# Reshaping a minibinder against an archaeal COQ10 START domain protein

The target was an archaeal protein annotated as a coenzyme Q-binding protein COQ10 START domain-containing protein. Its binding site lay mostly on helices, with a loop and some strand residues alongside, and combined a hydrophobic surface with a cluster of arginines.

Target sequence: MAVYERTTRVRAPFEEVWEFHATTDGLVALTPNWLGLKVEEVTGPDGEPDPAELVEGSEIQLSLRPFGVGPRRRTKSVIVERREQDGTAFFRDRMVEGPFSEWLHTHAFYAGEDDTIVRDRVEYELPGGAPGRLAARAMVVGMAPMFRYRHRRTRELLED

The starting minibinder, 94 residues long: MTLEEAKRELVEAFRGRGSARVKEFLRFVLDEDDDEDDETIRSAAGILINVAALFDDGRFLDAARDFARESGEIGIETTREFARDILDELEADD

A model of the two together, with the target as the first chain:
């Protein structure tokens, strides 16, 4: 079990930052172009298509084609937990189809006076065997630039 | 394969296969206007080698393994230079 974690300060109100991240539009806006993201399907916990908000049981099917090279690779994630309380919020998603044996991503948000702390934490395990191990390694190596981009982009979009 | 040989081969591989997203990525990673971290720079070199292995040229699989093994031992300035040289070569085609 390994962990990646990155934290940033966003000079924007907590509610605005939280609401932005809880949507498919937020996911798309915060993903770097070099990953070649496509949203294949998003469903709510009852199977309803294209929910306005991502809640527990929401399923998110994505595909990536990093740098436009090689086959398009699909993943499926599920929101397994979502909580909000008085200036703190988080949601967690697991990758249920994809190259990792384990993948739990916690998106956490903490209100300050005039800003919001955004923390991304990923707990993961690489698969024990090929195939898929190369793809998982590429995703692990790509976490730092992806989350740096995601945090910088959040500041660009939400700060004055 | 040496790091210098890998650099040359990566430029050739990406030059022929649509380098726009690679250039965007390298411009972002090398942009010093944001808080920079060593992990992001090391990721750039590792990502390029791993992505090139997907062109299914067996030469890059060994380079990807060598880089993963040695990435903690390569200095950050050498890694930055590696990424910058690739970007400069790819931009020369513009």
């Amino acid at each position: 079990m390994a962990v990646y974690e990155r934290t940033t300060r966003v000079r924007a109100p907590f509610e605005e930052v939280w609401e932005f991240h809880a949507t498919t539009d937020g996911l798309v806006a915060l993903t770097p172009n070099w990953l070649g993201l496509k949203v294949e399907e998003v469903t709510g916990p009852d199977g309803e298509p294209d929910p306005a908000e991502l809640v527990e049981g929401s399923e998110i099917q994505l595909s990536l084609r990093p740098f436009g090279v090689g086959p398009r690779r699909r993943t499926k994630s599920v929101i397994v937990e979502r909580r909000e309380q008085d200036g703190t919020a988080f949601f967690r998603d697991r990758m249920v189809e994809g190259p990792f044996s384990e993948w739990l991503h916690t998106h956490a948000f903490y209100a300050g006076e005039d800003d919001t702390i955004v923390r991304d934490r990923v707990e993961y395990e690489l698969p024990g065997g090929a195939p898929g191990r190369l793809a998982a390694r590429a995703m692990v190596v790509g976490m730092a630039p992806m989350f740096r981009y995601r945090h910088r982009r959040t500041r660009e979009l939400l700060e004055d | 394969m040496t790091l210098e040989e890998a650099k040359r081969e990566l430029v050739e591989a990406f030059r022929g296969r649509g380098s726009a997203r690679v250039k965007e990525f390298l411009r972002f990673v090398l942009d010093e206007d944001d808080d920079e971290d060593d992990e992001t720079i090391r990721s750039a070199a590792g990502i390029l080698i791993n992505v090139a292995a997907l062109f299914d040229d067996g030469r890059f699989l060994d380079a990807a393994r060598d880089f993963a093994r040695e990435s903690g031992e390569i200095g950050i300035e050498t890694t930055r230079e590696f990424a910058r040289d690739i970007l400069d070569e790819l931009e020369a085609d513009d």

All structures and binding effects described here were computed, and none was measured.

In the starting model, binder helices 2 and 3 lay against target Trp34, Phe67, Val141 and Pro145, while the acidic loop between those helices faced target Arg6, Arg148, Arg152 and Arg155. Each candidate made one change to the current lead, the best design up to that point, and was compared with it.

## Candidate 1: Asp35Pro

With Asp35Pro, the binder was expected to bind about as tightly as before. Binder Asp35, in the acidic loop, had only grazed target Arg6 and Arg148, and proline made no lasting contact. The loop apparently tolerated both the lost charge and a stiffer backbone here. The starting design remained the current lead.

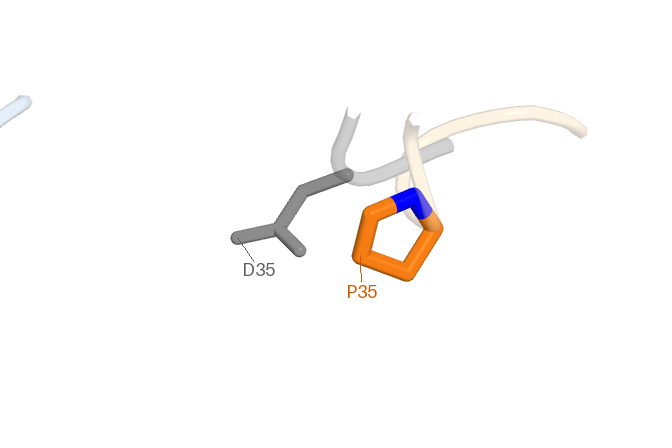
Asp35Pro, with the old side chain in gray and the new in orange; target residues, blue in close-ups, are too distant to be drawn here. Each close-up shows one of several predicted models, with close polar atoms joined by dashes; a bond that most other predictions lack is treated as absent in the text.

## Candidate 2: Asp35Glu

For predicted binding, Asp35Glu was inconsequential. Glutamate kept the charge on a longer side chain, and the residue now made a backbone hydrogen bond to target Arg148. A polar bond in a loop competes with water, which may be why it added little. The change was set aside.

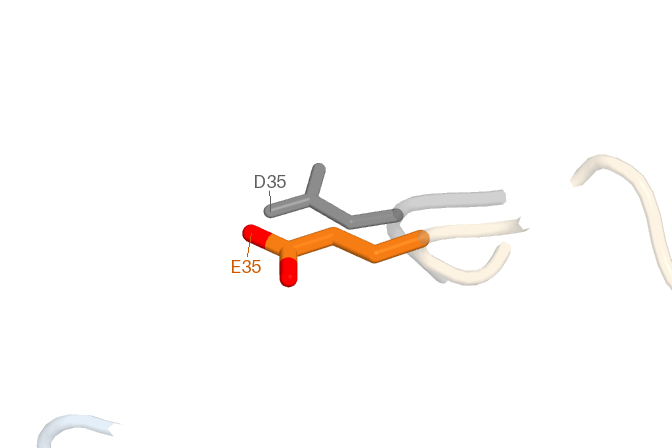
Asp35Glu, with no target residue near enough to be drawn.

## Candidate 3: Ser43Asn

The binder was next modified by Ser43Asn, and its computed affinity held steady. On binder helix 3, both serine and asparagine rested against target Val141 and hydrogen-bonded to its backbone, although asparagine gave up the contact with target Pro145. The amide seemed an adequate substitute for the hydroxyl, and the current lead kept serine.

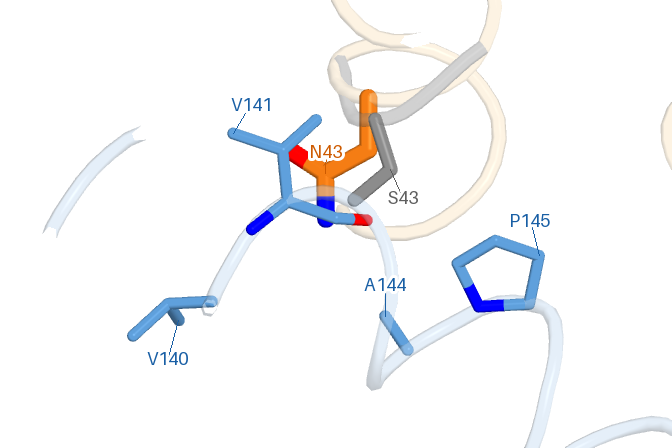
Ser43Asn beside target Val140, Val141, Ala144 and Pro145.

## Candidate 4: Thr40Asp

In the Thr40Asp variant, predicted recognition of the target was intact. Binder Thr40, on helix 3, had lain against target Pro145 and Arg148. Aspartate kept the latter contact and formed a salt bridge with target Arg6. Meanwhile, binder Asp37 lost its own bridge to that arginine, and binder Glu39 left target Ala144. This looked like one acid taking over another's partner, and the change was not kept.

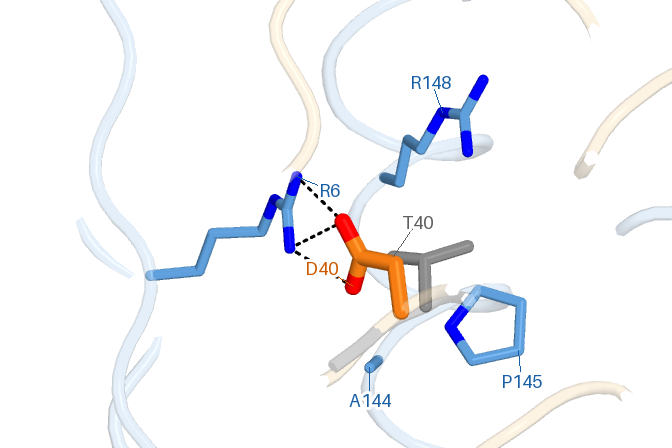
Thr40Asp with target Arg6, Ala144, Pro145 and Arg148.

## Candidate 5: Ala53Ile

What Ala53Ile did was leave the modelled affinity essentially unchanged. Binder Ala53, on helix 3, had just brushed target Leu134, and the larger isoleucine found no stable partner. Extra hydrophobic bulk generally helps only when it is buried, so it probably had little to offer here. Alanine stayed.

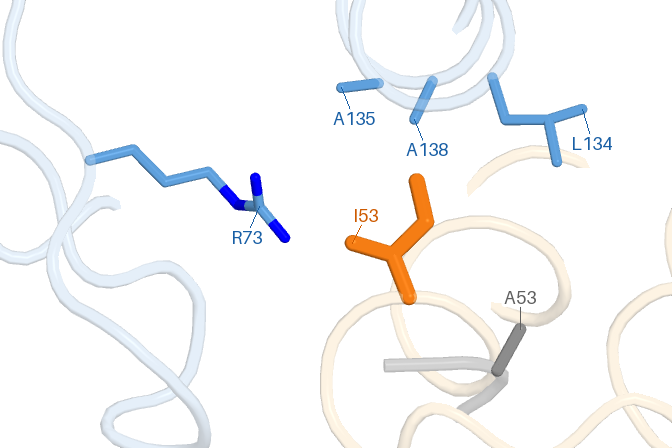
Ala53Ile, with the old binder laid onto the new pose, near target Arg73, Leu134, Ala135 and Ala138.

## Candidate 6: Glu36Ala

With Glu36Ala, the binder was expected to bind more tightly. This loop position made only glancing contact with target Arg148 before and after, but its neighbours found new partners. Binder Asp33 gained salt bridges with target Arg148 and Arg152, and binder Asp35 gained a backbone hydrogen bond to target Arg6. Removing a largely idle carboxylate may have eased repulsion within the acidic loop and let it settle against the arginines. This became the current lead.

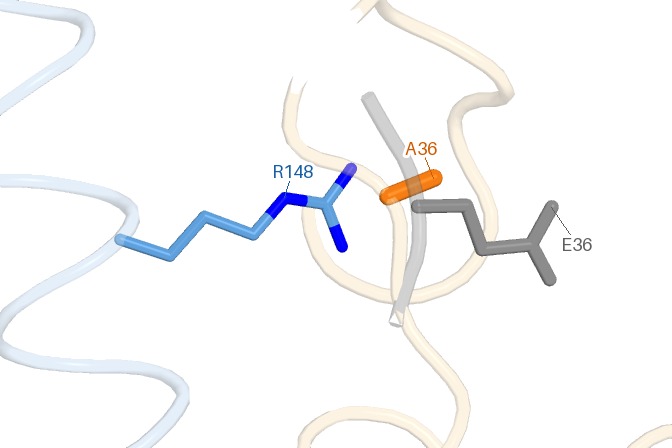
Glu36Ala next to target Arg148.

## Candidate 7: Thr40Phe

For predicted binding, Thr40Phe was very harmful. The ring kept threonine's contacts with target Pro145 and Arg148 and added target Ala144, but the surrounding polar network rearranged. Target Arg148 lost its backbone hydrogen bonds with binder Val29 and Asp31 and its salt bridge with binder Asp33, pairing instead with binder Asp35 and Asp37. Binder Ile47 also gained contact with target Pro145. The bulky ring probably displaced the arginine from a more favorable arrangement, and the change was dropped.

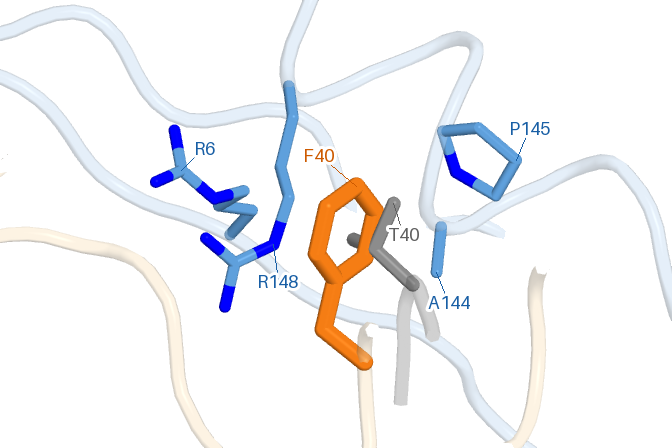
Thr40Phe among target Arg6, Ala144, Pro145 and Arg148.

## Candidate 8: Asp37Trp

In the Asp37Trp variant, modelled recognition was far poorer. Binder Asp37 had formed a salt bridge with target Arg6, whereas tryptophan held no steady contact. Elsewhere in the loop, binder Asp33 lost its bridge to target Arg152, and binder Asp35 lost its hydrogen bond to target Arg6 and its packing against target Arg148. The aspartate appeared to help position the whole loop, and unlike in candidate 4, no other acid took over its salt bridge. The current lead stood.

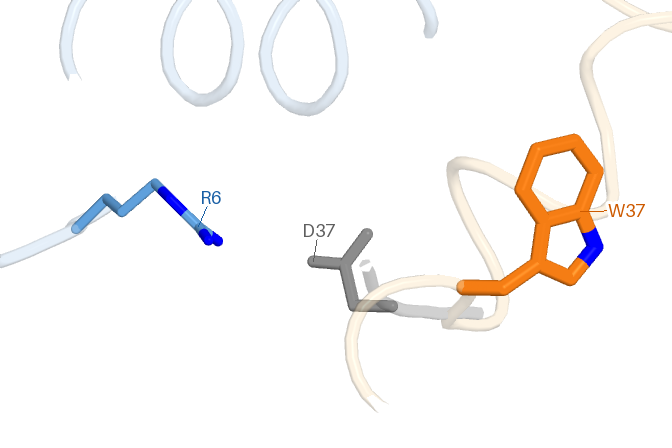
Asp37Trp near target Arg6.

## Candidate 9: Arg21Leu

When the binder was modified by Arg21Leu, its predicted affinity rose. On binder helix 2, arginine had rested against target Trp34 and Phe67. Leucine kept those contacts and added target Asn33, while binder Ile47 picked up target Pro145. A compact nonpolar side chain plausibly suited this aromatic surface because it covered the rings without drawing a charge out of water. The change joined Glu36Ala in the current lead.

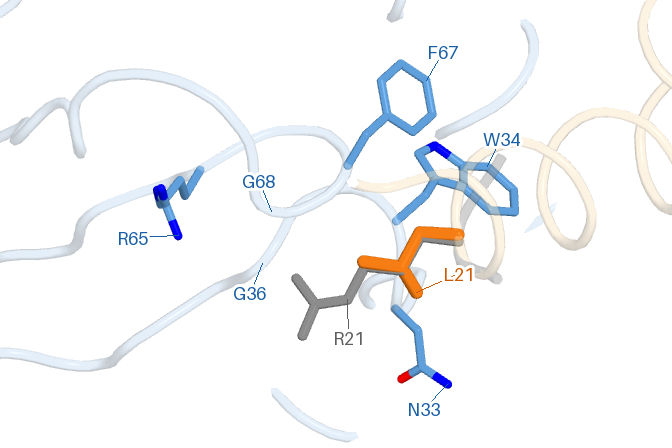
Arg21Leu with nearby target residues, including Asn33, Trp34 and Phe67.

## Candidate 10: Asp35Glu

Asp35Glu, now in the newer background, kept the computed affinity about the same. By this stage binder Asp35 had a backbone hydrogen bond to target Arg6 and a salt bridge with target Arg155. Glutamate preserved both, packed against the latter arginine and added a hydrogen bond to target Thr8. The cost of ordering a more flexible side chain may have offset these additions. Aspartate was retained.

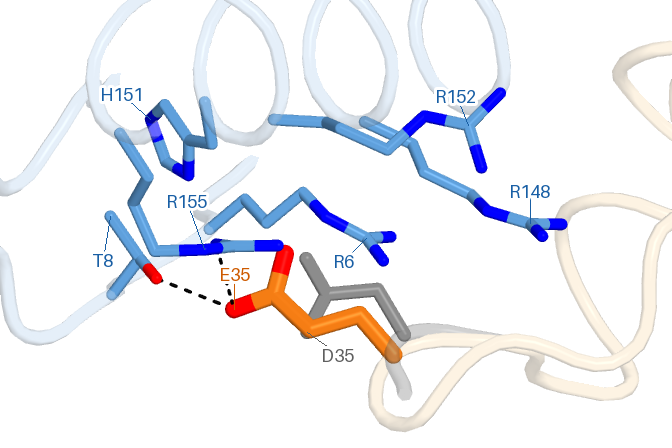
Asp35Glu with target Arg6, Thr8, Arg148, His151, Arg152 and Arg155.

## Candidate 11: Ile47Phe

With Ile47Phe, the binder was expected to bind much more tightly. From helix 3, binder Ile47 had touched target Phe67, Val141, Gly142 and Pro145. Phenylalanine let go of the last of these but reached target Leu35, Pro66 and Ala138, and binder Asn50 gained contact with target Val141. The ring seemed to fill a hydrophobic space between the target's loop and helices that isoleucine had only partly occupied. It was carried forward in the current lead.

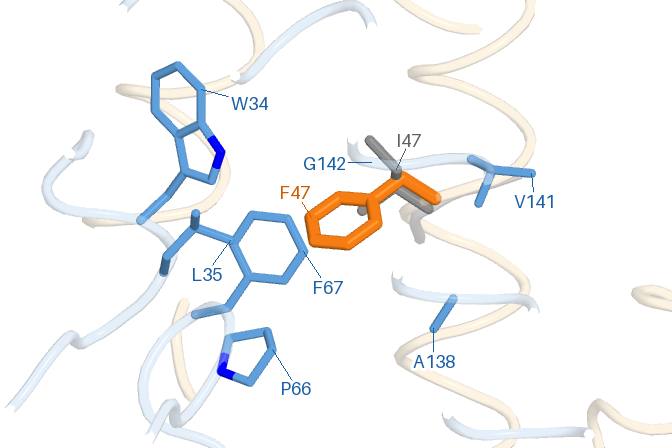
Ile47Phe amid target Trp34, Leu35, Pro66, Phe67, Ala138, Val141 and Gly142.

## Candidate 12: Asp57Pro

For modelled binding, Asp57Pro made little difference. Neither residue at this position in binder helix 4 engaged the target steadily, though binder Asn50 gained a contact with target Arg137. Proline often disrupts helices but is accepted near their beginnings, which may have applied here. The change was not adopted.

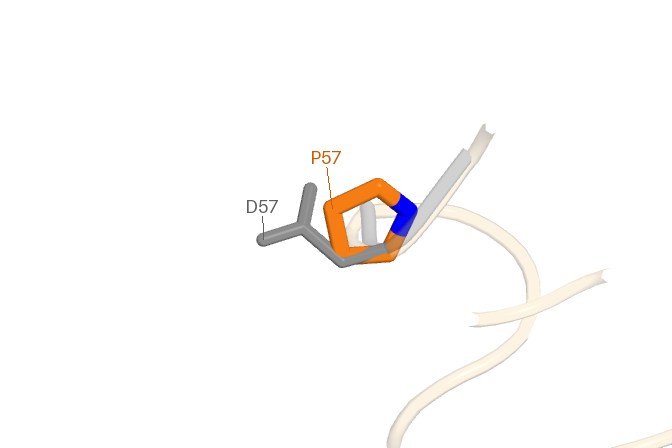
Asp57Pro, with no target residue close enough to be shown.

## Candidate 13: Gly18Val

On modification by Gly18Val, the binder's predicted affinity fell sharply. Binder Gly18, in the loop before helix 2, had skimmed target Phe67 and Val69. Valine settled against target Val69, as did binder Phe14, but binder Phe47 lost target Pro66. Glycine permits close approaches and backbone angles that a branched residue resists, so valine may have strained the turn or shifted the target's loop. The contacts alone did not explain the size of the fall. Glycine stayed.

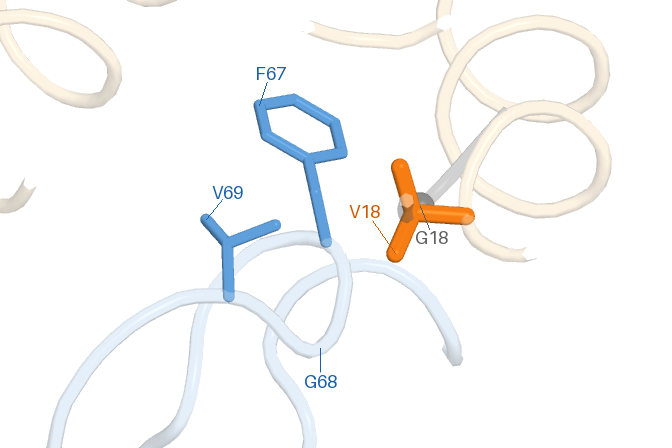
Gly18Val beside target Phe67, Gly68 and Val69.

## Candidate 14: Phe28Ile

In the Phe28Ile variant, computed recognition was preserved. Binder Phe28, on helix 2, had lain against target Trp34, Arg148, Tyr149 and Arg152, and isoleucine kept only the aromatic partners. Binder Thr40 gained a hydrogen bond to target Arg6, while binder Asp35 stopped packing against target Arg148. Hydrophobic cover of the target's aromatic rings may have been what mattered most here. The current lead kept phenylalanine.

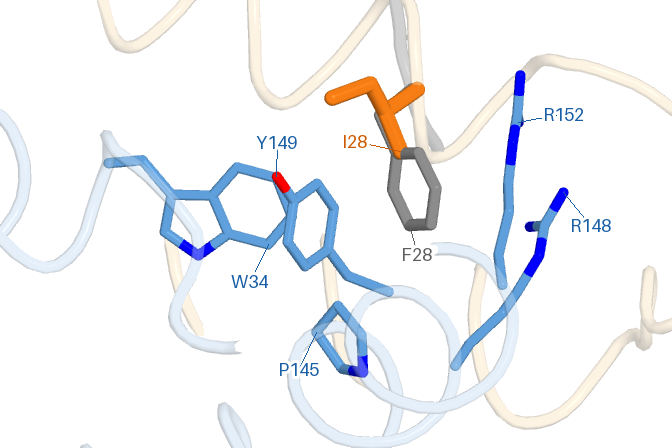
Phe28Ile with target Trp34, Pro145, Arg148, Tyr149 and Arg152.

## Candidate 15: Val22Glu

The effect of Val22Glu was to lower the predicted affinity. Both side chains reached target Phe67 from binder helix 2. With glutamate, binder Arg17 gained a hydrogen bond to that residue's backbone, but binder Phe14 lost contact with it, and binder Phe47 parted from target Pro66. A carboxylate was probably a poor fit in this nonpolar cluster and loosened the packing around it. The change was rejected.

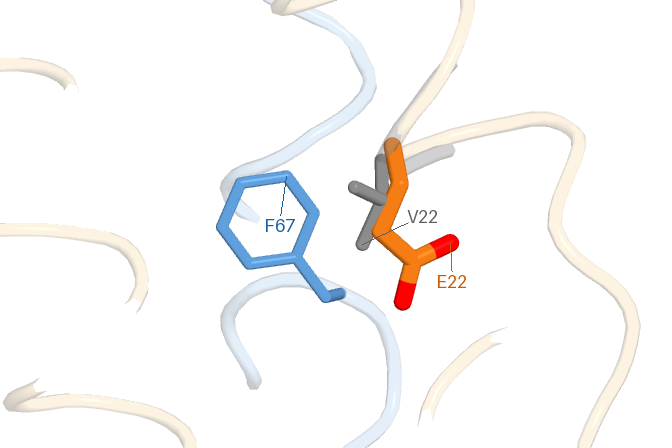
Val22Glu next to target Phe67.

## The final design

The best design overall was candidate 11, which carried Arg21Leu, Glu36Ala and Ile47Phe and was predicted to bind far better than the start.

Final sequence: MTLEEAKRELVEAFRGRGSALVKEFLRFVLDEDDDADDETIRSAAGFLINVAALFDDGRFLDAARDFARESGEIGIETTREFARDILDELEADD

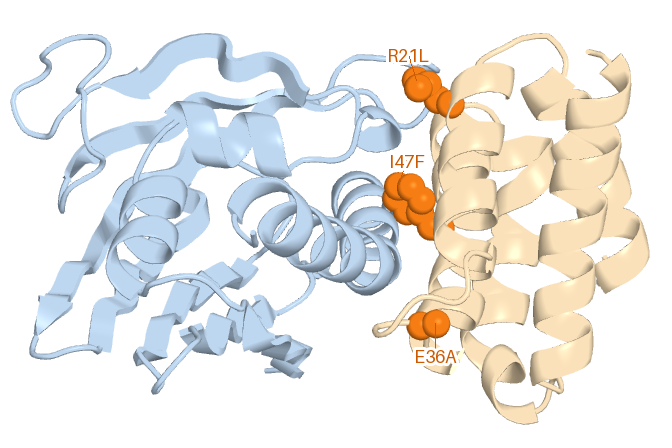
The final complex, with the target in pale blue, the binder in pale orange and the side chains that differ from the start as orange spheres.

## What this target wants from a binder

The predictions favored close nonpolar packing around target Trp34 and Phe67. Phenylalanine at binder position 47 spanned the target's loop and helices, while leucine at 21 and valine at 22 were each preferred to the charged residue compared with them. Binder Phe25 and Val51 also lined this surface but were never varied, and binder position 28 accepted phenylalanine or isoleucine.

Opposite the target's arginines, the models favored well-placed acids over sheer negative charge. Binder Asp31, Asp33 and Asp37 supplied salt bridges, position 35 took either acid, and position 36 did better as alanine than as glutamate. Binder position 40 suited a small residue, threonine or aspartate, and position 43 accepted serine or asparagine.

The predictions argued against a bulky ring at binder position 40, tryptophan in place of the acid at 37, a negative charge at 22, and valine in place of the glycine at 18. Added bulk was favored where it appeared to fill hydrophobic space, and disfavored where it disturbed a loop's existing contacts.